Researcher: Our minibinder covers a patch of loops and helices on a Streptomyces anti-sigma factor antagonist, where nonpolar side chains lie among charged ones.

The target is: MYSFAASGLQTPAPSAIGEADIAITVTTTKCGTTVTVSGEIDFASSAALRKALMAAVAAHDGGPGAITLDLSRVTFCDCSGLNVLLTVRDVARREHHLLVIGAAGRPVRRLLEVTGTAGLFAGSP

The 67-residue starting binder is: SPEERIERAIESLRDPEVVARLAAAMGIDPARFSEVMDELFPRLFELAASLDDLQEAQAEFLEAARQ

Folding the sequences together gives this model.
């Protein structure tokens, strides 16, 4: 139910796993695709994030351009969240797209720093 | 409940898919990752009383696994 876009009409899914406070918005322009995420990325919400990012990768038809993540409003991110980012990065690379973290708040920056993985998402401070 | 969310987040550190991908991305041996996990896993439960505590505790764990 908290998948990106137009899910204002929700049916309680059988998988009513503690609906995490996550919001995902996809914006597509001629310059590329931006995926904006706010809230908490944990085990329950990471499935929704994975689905939204995989859809964005599949829909991206601007050539070898970047899919940019704005994670500046993410207030918690655990290892399941980082696993999703790495997974989608691998898929995007196979499709000749670059997954970039354009902005990151402290929780995401901390994870990327301690794991040494910031460079995998090019341009993220 | 908050406790259940924290417990699930900690348990994700034992998920074979998560372990394999993180260890590869970090450039460390998955077996060493698991070894450090077994040593430090009880401390993660002791240290994490909130999502903020968990955020810090998992960062300390990941830092330790990298040496």
């Amino acid at each position: 139910m908290y998948s990106f876009a137009a899910s204002g009409l929700q049916t309680p899914a059988p998988s009513a796993i503690g609906e995490a406070d996550i919001a995902i918005t996809v914006t597509t322009t001629k310059c590329g695709t931006t995926v904006t995420v706010s809230g908490e990325i944990d085990f329950a919400s990471s499935a929704a994030l994975r689905k939204a990012l995989m859809a964005a990768v599949a829909a991206h038809d601007g050539g070898p351009g970047a899919i940019t993540l704005d994670l500046s409003r993410v207030t918690f991110c655990d290892c399941s969240g980082l696993n999703v980012l790495l997974t989608v990065r691998d898929v995007a690379r196979r499709e000749h797209h670059l997954l970039v973290i354009g902005a990151a708040g402290r929780p995401v920056r901390r994870l990327l720093e301690v794991t040494g993985t910031a460079g995998l998402f090019a341009g993220s401070p | 409940s908050p406790e259940e969310r924290i417990e699930r987040a900690i348990e994700s550190l034992r998920d074979p898919e998560v372990v394999a991908r993180l260890a590869a991305a970090m450039g460390i041996d998955p077996a060493r990752f698991s070894e450090v996990m077994d040593e430090l896993f009880p401390r993660l439960f002791e240290l994490a009383a909130s999502l903020d505590d968990l955020q810090e505790a998992q960062a300390e764990f990941l830092e330790a696994a990298r040496q």

How do they meet?

Modeller: Binder helix 1 reaches the target's acidic Glu40, Asp42 and Asp78. Helix 2 follows the target from Cys79 to Thr87, and helix 4 spans its Phe76 loop and the helix bearing Val114. All structures and binding changes here are computed, not measured.

Researcher: The first round pairs R21A with L51Q. What happens?

Modeller: The pair is predicted to weaken binding. In helix 2, alanine gives up arginine's hydrogen bonds to target Asn83 and Thr87. In helix 4, glutamine loses leucine's packing against target Glu40 and Phe76. Either loss could matter, and the starting design remains the current lead.

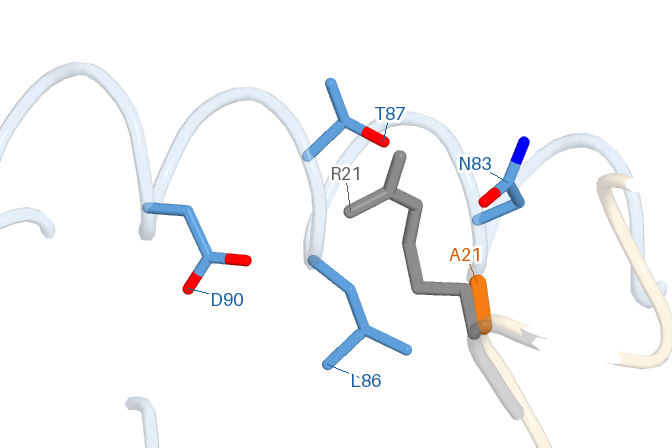
R21A is shown with the old side chain gray, the new one orange, and target Asn83, Leu86, Thr87 and Asp90 blue. These views use one predicted model apiece and draw its polar contacts as dashes; the text follows the consensus of the predictions, so the two can differ.

Researcher: What about A59I, in helix 4?

Modeller: It is predicted to be tolerated, with binding about the same. Isoleucine rests against target Arg110 and Val114 just as alanine does, so the added bulk finds no new partner. Alanine stays.

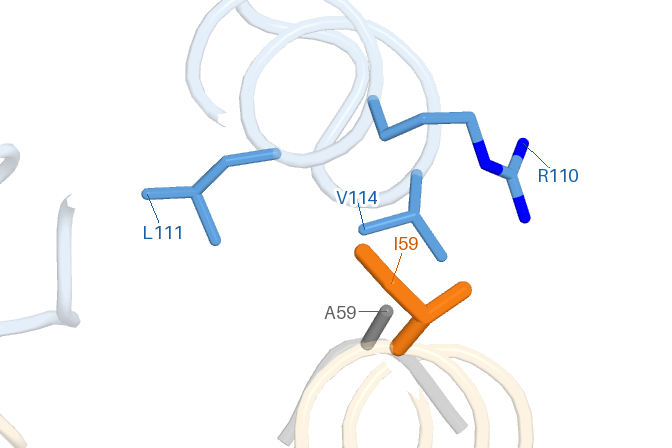
A59I appears beside target Arg110, Leu111 and Val114.

Researcher: And R8Y with A9R, in helix 1?

Modeller: Computed binding goes down sharply. Binder Arg8 originally grazes target Phe43, while Ala9 sits against target Asp78. The variant cannot be placed reliably on the target, so contacts cannot explain the drop. Neither substitution is kept.

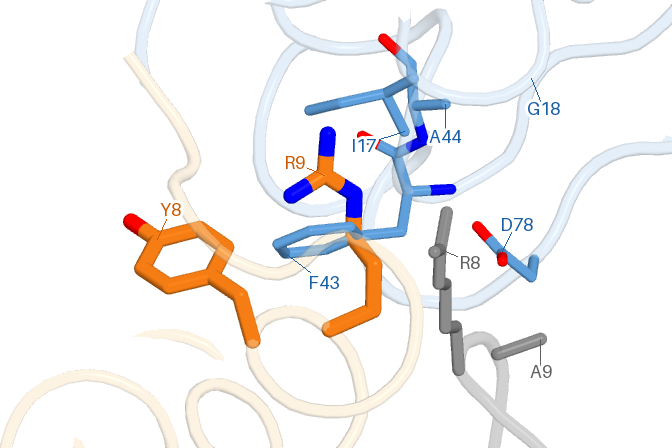
R8Y and A9R are overlaid on the earlier design's pose, near target Phe43, Ala44 and Asp78.

Researcher: How do R21H and L22W fare in helix 2?

Modeller: They are expected to hurt badly, and are dropped. Histidine may fall short of arginine's hydrogen-bond partners, and tryptophan may crowd the spot where binder Leu22 meets target Cys79 and Leu82. Both ideas are inferences, since the variant's placement is uncertain.

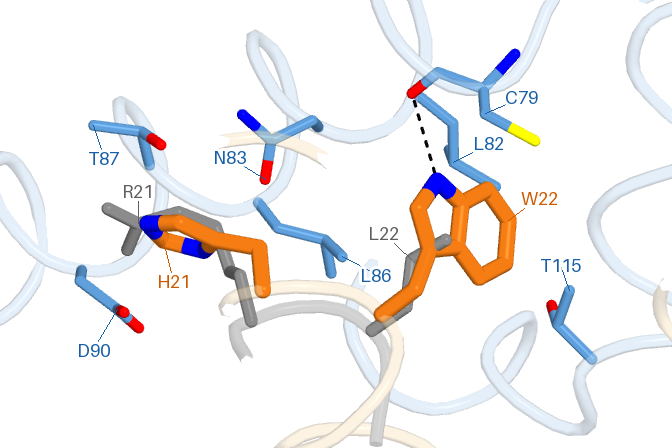
R21H and L22W are drawn with target Cys79, Leu82, Asn83 and Thr87.

Researcher: What of L13V with R66H?

Modeller: This round is predicted to impair binding severely. In the current lead, which stands, Leu13 in helix 1 touches target Cys79, and Arg66 in helix 4 hydrogen-bonds to the backbone of target Val114. Shorter replacements might not reach, but there is no dependable arrangement to inspect.

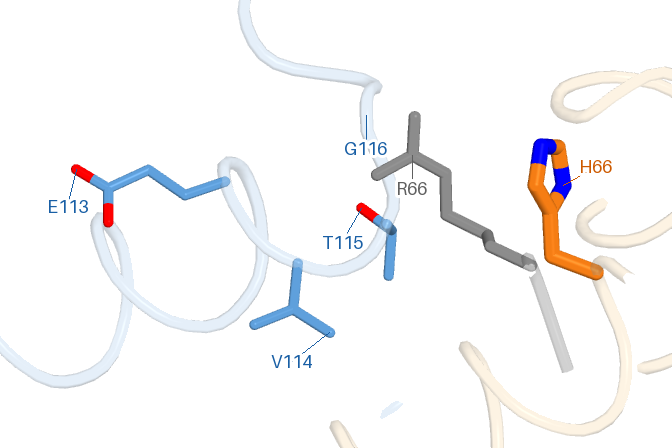
R66H is shown near target Val114 and Thr115.

Researcher: And M26L, in helix 2?

Modeller: It is predicted to be very damaging here, so methionine stays. Binder Met26 lies against target Thr115. Leucine is similarly nonpolar, though shorter and branched; its contacts are unresolved, leaving the drop unexplained.

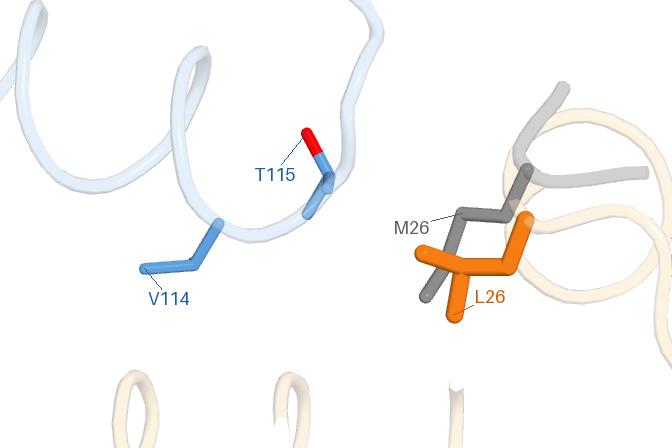
M26L appears with target Val114 and Thr115.

Researcher: What does A9L do?

Modeller: It is predicted to strengthen binding, and joins the current lead. Leucine meets target Asp78 as alanine does, but elsewhere binder Ser12 gains a hydrogen bond to target Ser80, Asp53 a salt bridge to target Arg106, and Glu56 contact with target Arg110. Some packing against target Phe76 and Thr115 goes. The larger side chain may adjust how the binder sits.

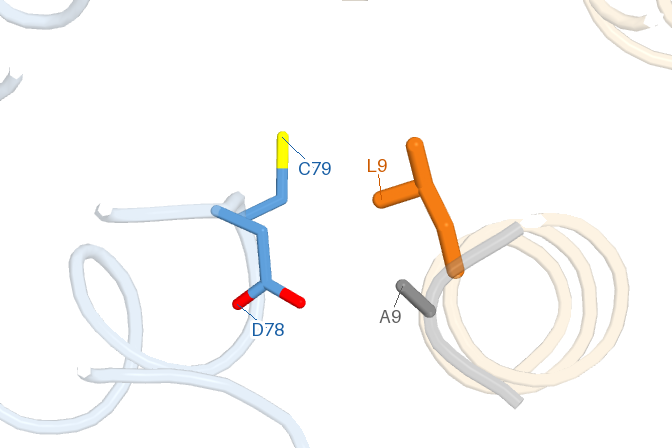
A9L is drawn beside target Asp78 and Cys79.

Researcher: How about L62N, in helix 4?

Modeller: Computed binding falls steeply, so leucine is retained. Binder Leu62 nestles against target Cys79 and Val114. A polar amide probably suits those nonpolar neighbours poorly, although the variant has no trustworthy placement.

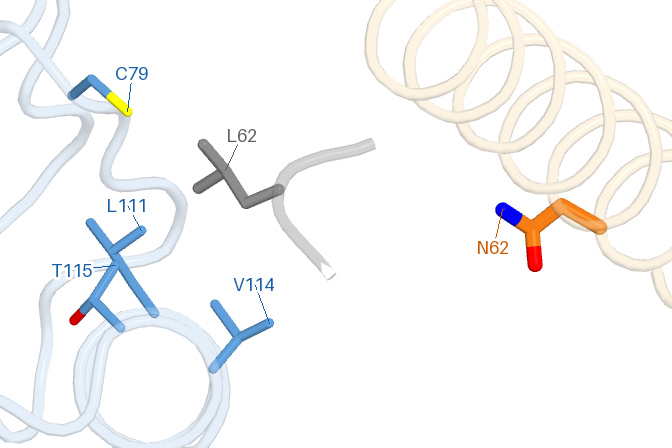
L62N is overlaid on the earlier design's pose, among target Cys79, Leu111, Val114 and Thr115.

Researcher: And L62R?

Modeller: Arginine is also predicted to weaken binding greatly, and is discarded. Its contacts are equally uncertain, but burying a charge is generally costly. Together, these rounds suggest that target Cys79 and Val114 prefer a hydrophobic partner.

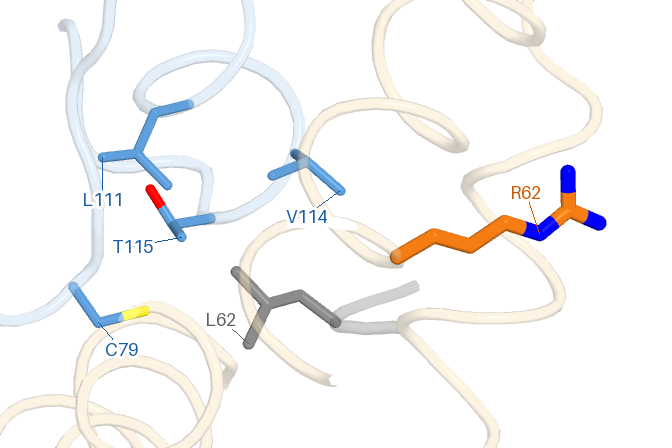
L62R is overlaid on the earlier design's pose, near target Cys79, Leu111, Val114 and Thr115.

Researcher: What comes of R21L with E63D?

Modeller: The combination is expected to hurt considerably, and is set aside. Binder Leu21 still touches target Leu86 and Thr87, but loses arginine's hydrogen bonds and its salt bridge to target Asp90. In helix 4, the shorter Asp63 keeps contact with target Val114 but loses the bridge to target Arg110. Bridges to target Arg106 vanish too. Lost polar pairing is a plausible cause, with neither substitution isolated.

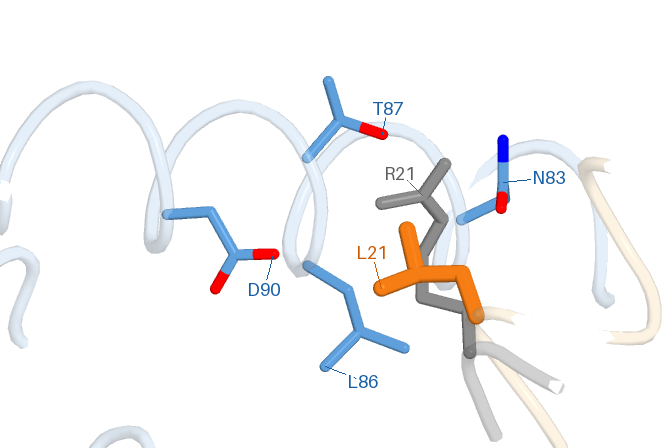
R21L is shown with target Asn83, Leu86, Thr87 and Asp90.

Researcher: What about E11Q with M26L?

Modeller: Together they are predicted to improve binding, and both carry forward. In helix 1, Glu11 has no stable partner, whereas neutral Gln11 lies against target Phe43. Binder Leu26 keeps methionine's contact with target Thr115. Elsewhere, binder Arg8, Glu17 and Val18 gain packing, while Leu9 and Leu22 lose some and Ser12 loses its hydrogen bond. Since M26L alone is predicted to damage the starting design, its effect seems to depend on context, perhaps Leu9, Gln11 or both.

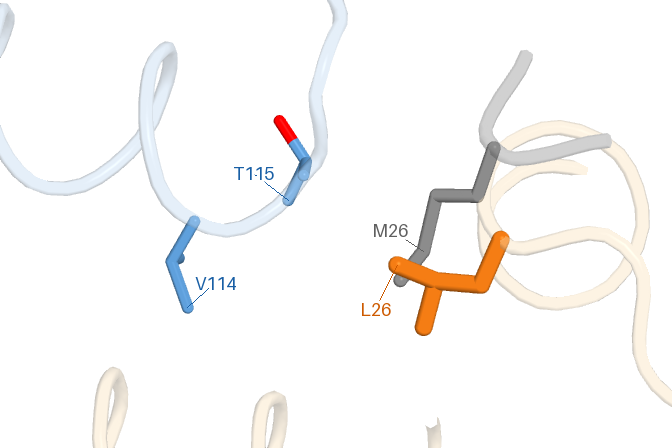
M26L is drawn next to target Val114 and Thr115.

Researcher: And A25V, in helix 2?

Modeller: Computed binding goes up, making this the current lead. Alanine only brushes target Thr115 and Thr117, while valine settles against both, plausibly filling spare room with its extra methyl groups. Binder Leu22 and Leu26 lose contact with target Thr115, but Arg8 gains target Ala20 and Val18 gains target Ser80.

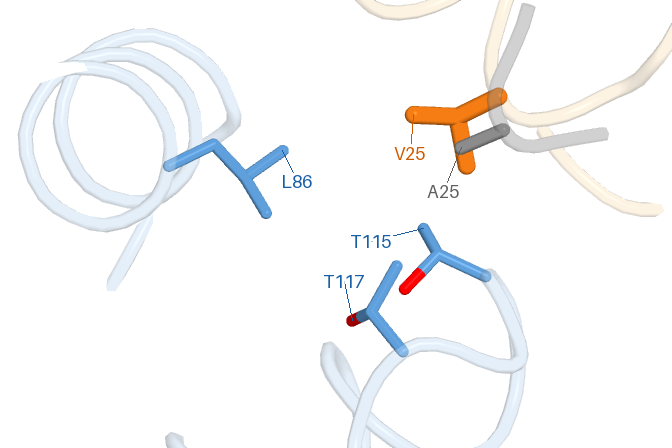
A25V appears among target Leu86, Thr115 and Thr117.

Researcher: How does L9T fare?

Modeller: It is predicted to impair binding greatly, so leucine stays. Both side chains only skim target Phe76 and Asp78, so direct contacts explain little. Threonine favors helices less and might unsettle helix 1; among other shifts, binder Arg8 loses target Ala20 and Val25 loses target Thr115.

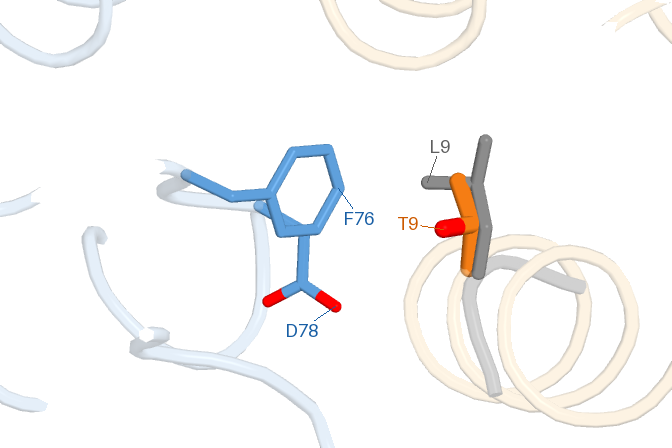
L9T is shown beside target Phe76 and Asp78.

Researcher: What does Q55A do in helix 4?

Modeller: It is predicted to be highly damaging, and is not kept. Alanine still touches target Phe76 and Pro107, but lacks the amide that hydrogen-bonds to the backbone of target Cys77 and Pro107. Binder Leu51 and Gln58 also lose packing. New salt bridges to target Arg106 apparently cannot compensate, suggesting that glutamine anchors this helix.

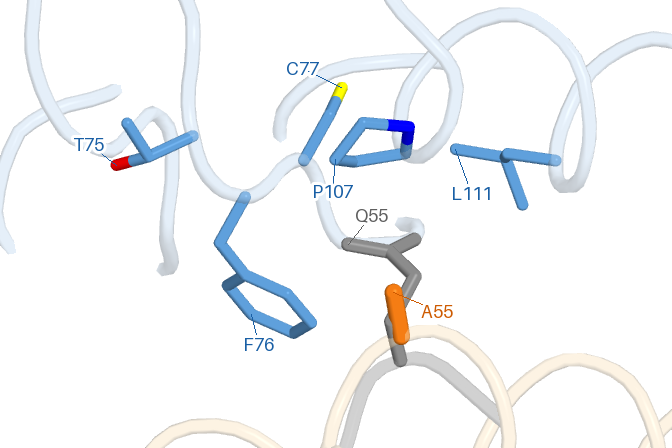
Q55A is drawn with target Phe76, Cys77 and Pro107.

Researcher: And its neighbour, E56M?

Modeller: Computed binding is about level, and the current lead stands. Methionine trades glutamate's salt bridge with target Arg110 for packing against that residue. Binder Asp52 picks up a bridge to it, which may offset the loss.

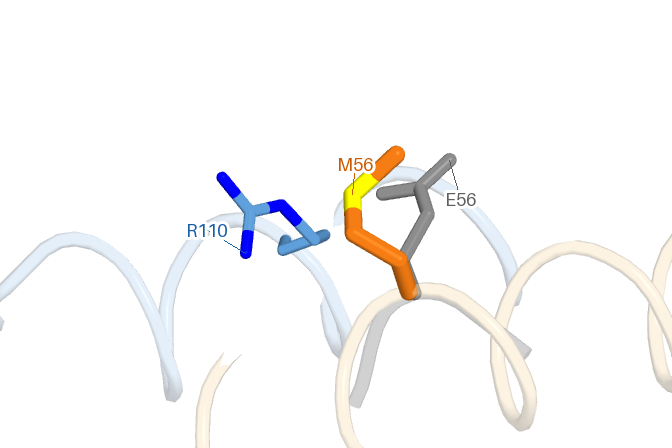
E56M appears beside target Arg110.

Researcher: What about E4R with Q11E, in helix 1?

Modeller: The pair is predicted to be tolerated, with no clear gain, and is not adopted. Binder Glu4 grazes target Ile17 and Gly18, while arginine finds no lasting partner. Binder Glu11 now meets target Phe43 as glutamine does, so that contact apparently does not require the amide.

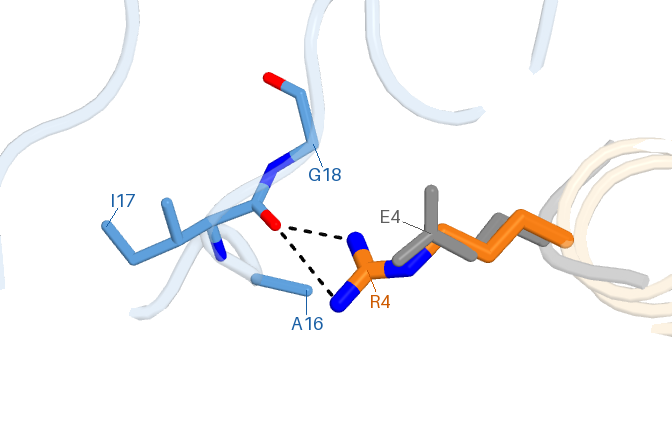
E4R is shown near target Ala16, Ile17 and Gly18.

Researcher: Which design comes out best overall?

Modeller: The one carrying A9L, E11Q, A25V and M26L, which is predicted to bind far better than the start and has a confidently modelled interface.

Its sequence is: SPEERIERLIQSLRDPEVVARLAAVLGIDPARFSEVMDELFPRLFELAASLDDLQEAQAEFLEAARQ

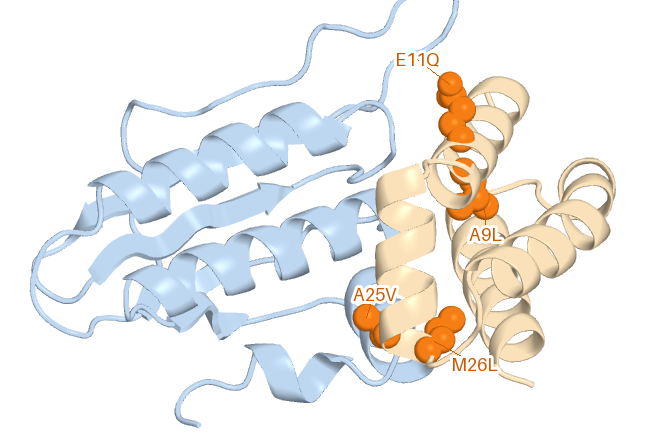
The whole complex shows the target in pale blue and the binder in pale orange, with A9L, E11Q, A25V and M26L as orange spheres.

Researcher: So what does this target want from a binder?

Modeller: The predictions favor hydrophobic packing flanked by polar anchors. Single substitutions support binder Leu62 against target Cys79 and Val114, Val25 against target Thr115 and Thr117, and the Gln55 amide bonded to the target backbone. They also favor leucine over alanine or threonine at binder position 9, despite little direct contact.

Paired substitutions suggest, less firmly, keeping the long, charged Arg21 for target Asn83, Thr87 and Asp90. The same caution applies to the packing of binder Leu13 and Leu51, the salt bridge of Glu63, and Arg66's bonds to the target backbone. Binder positions 4, 11, 56 and 59 look more permissive, while leucine at 26 depends on its setting. The predictions argue against polar or charged residues at 62, threonine at 9 and removing the amide at 55.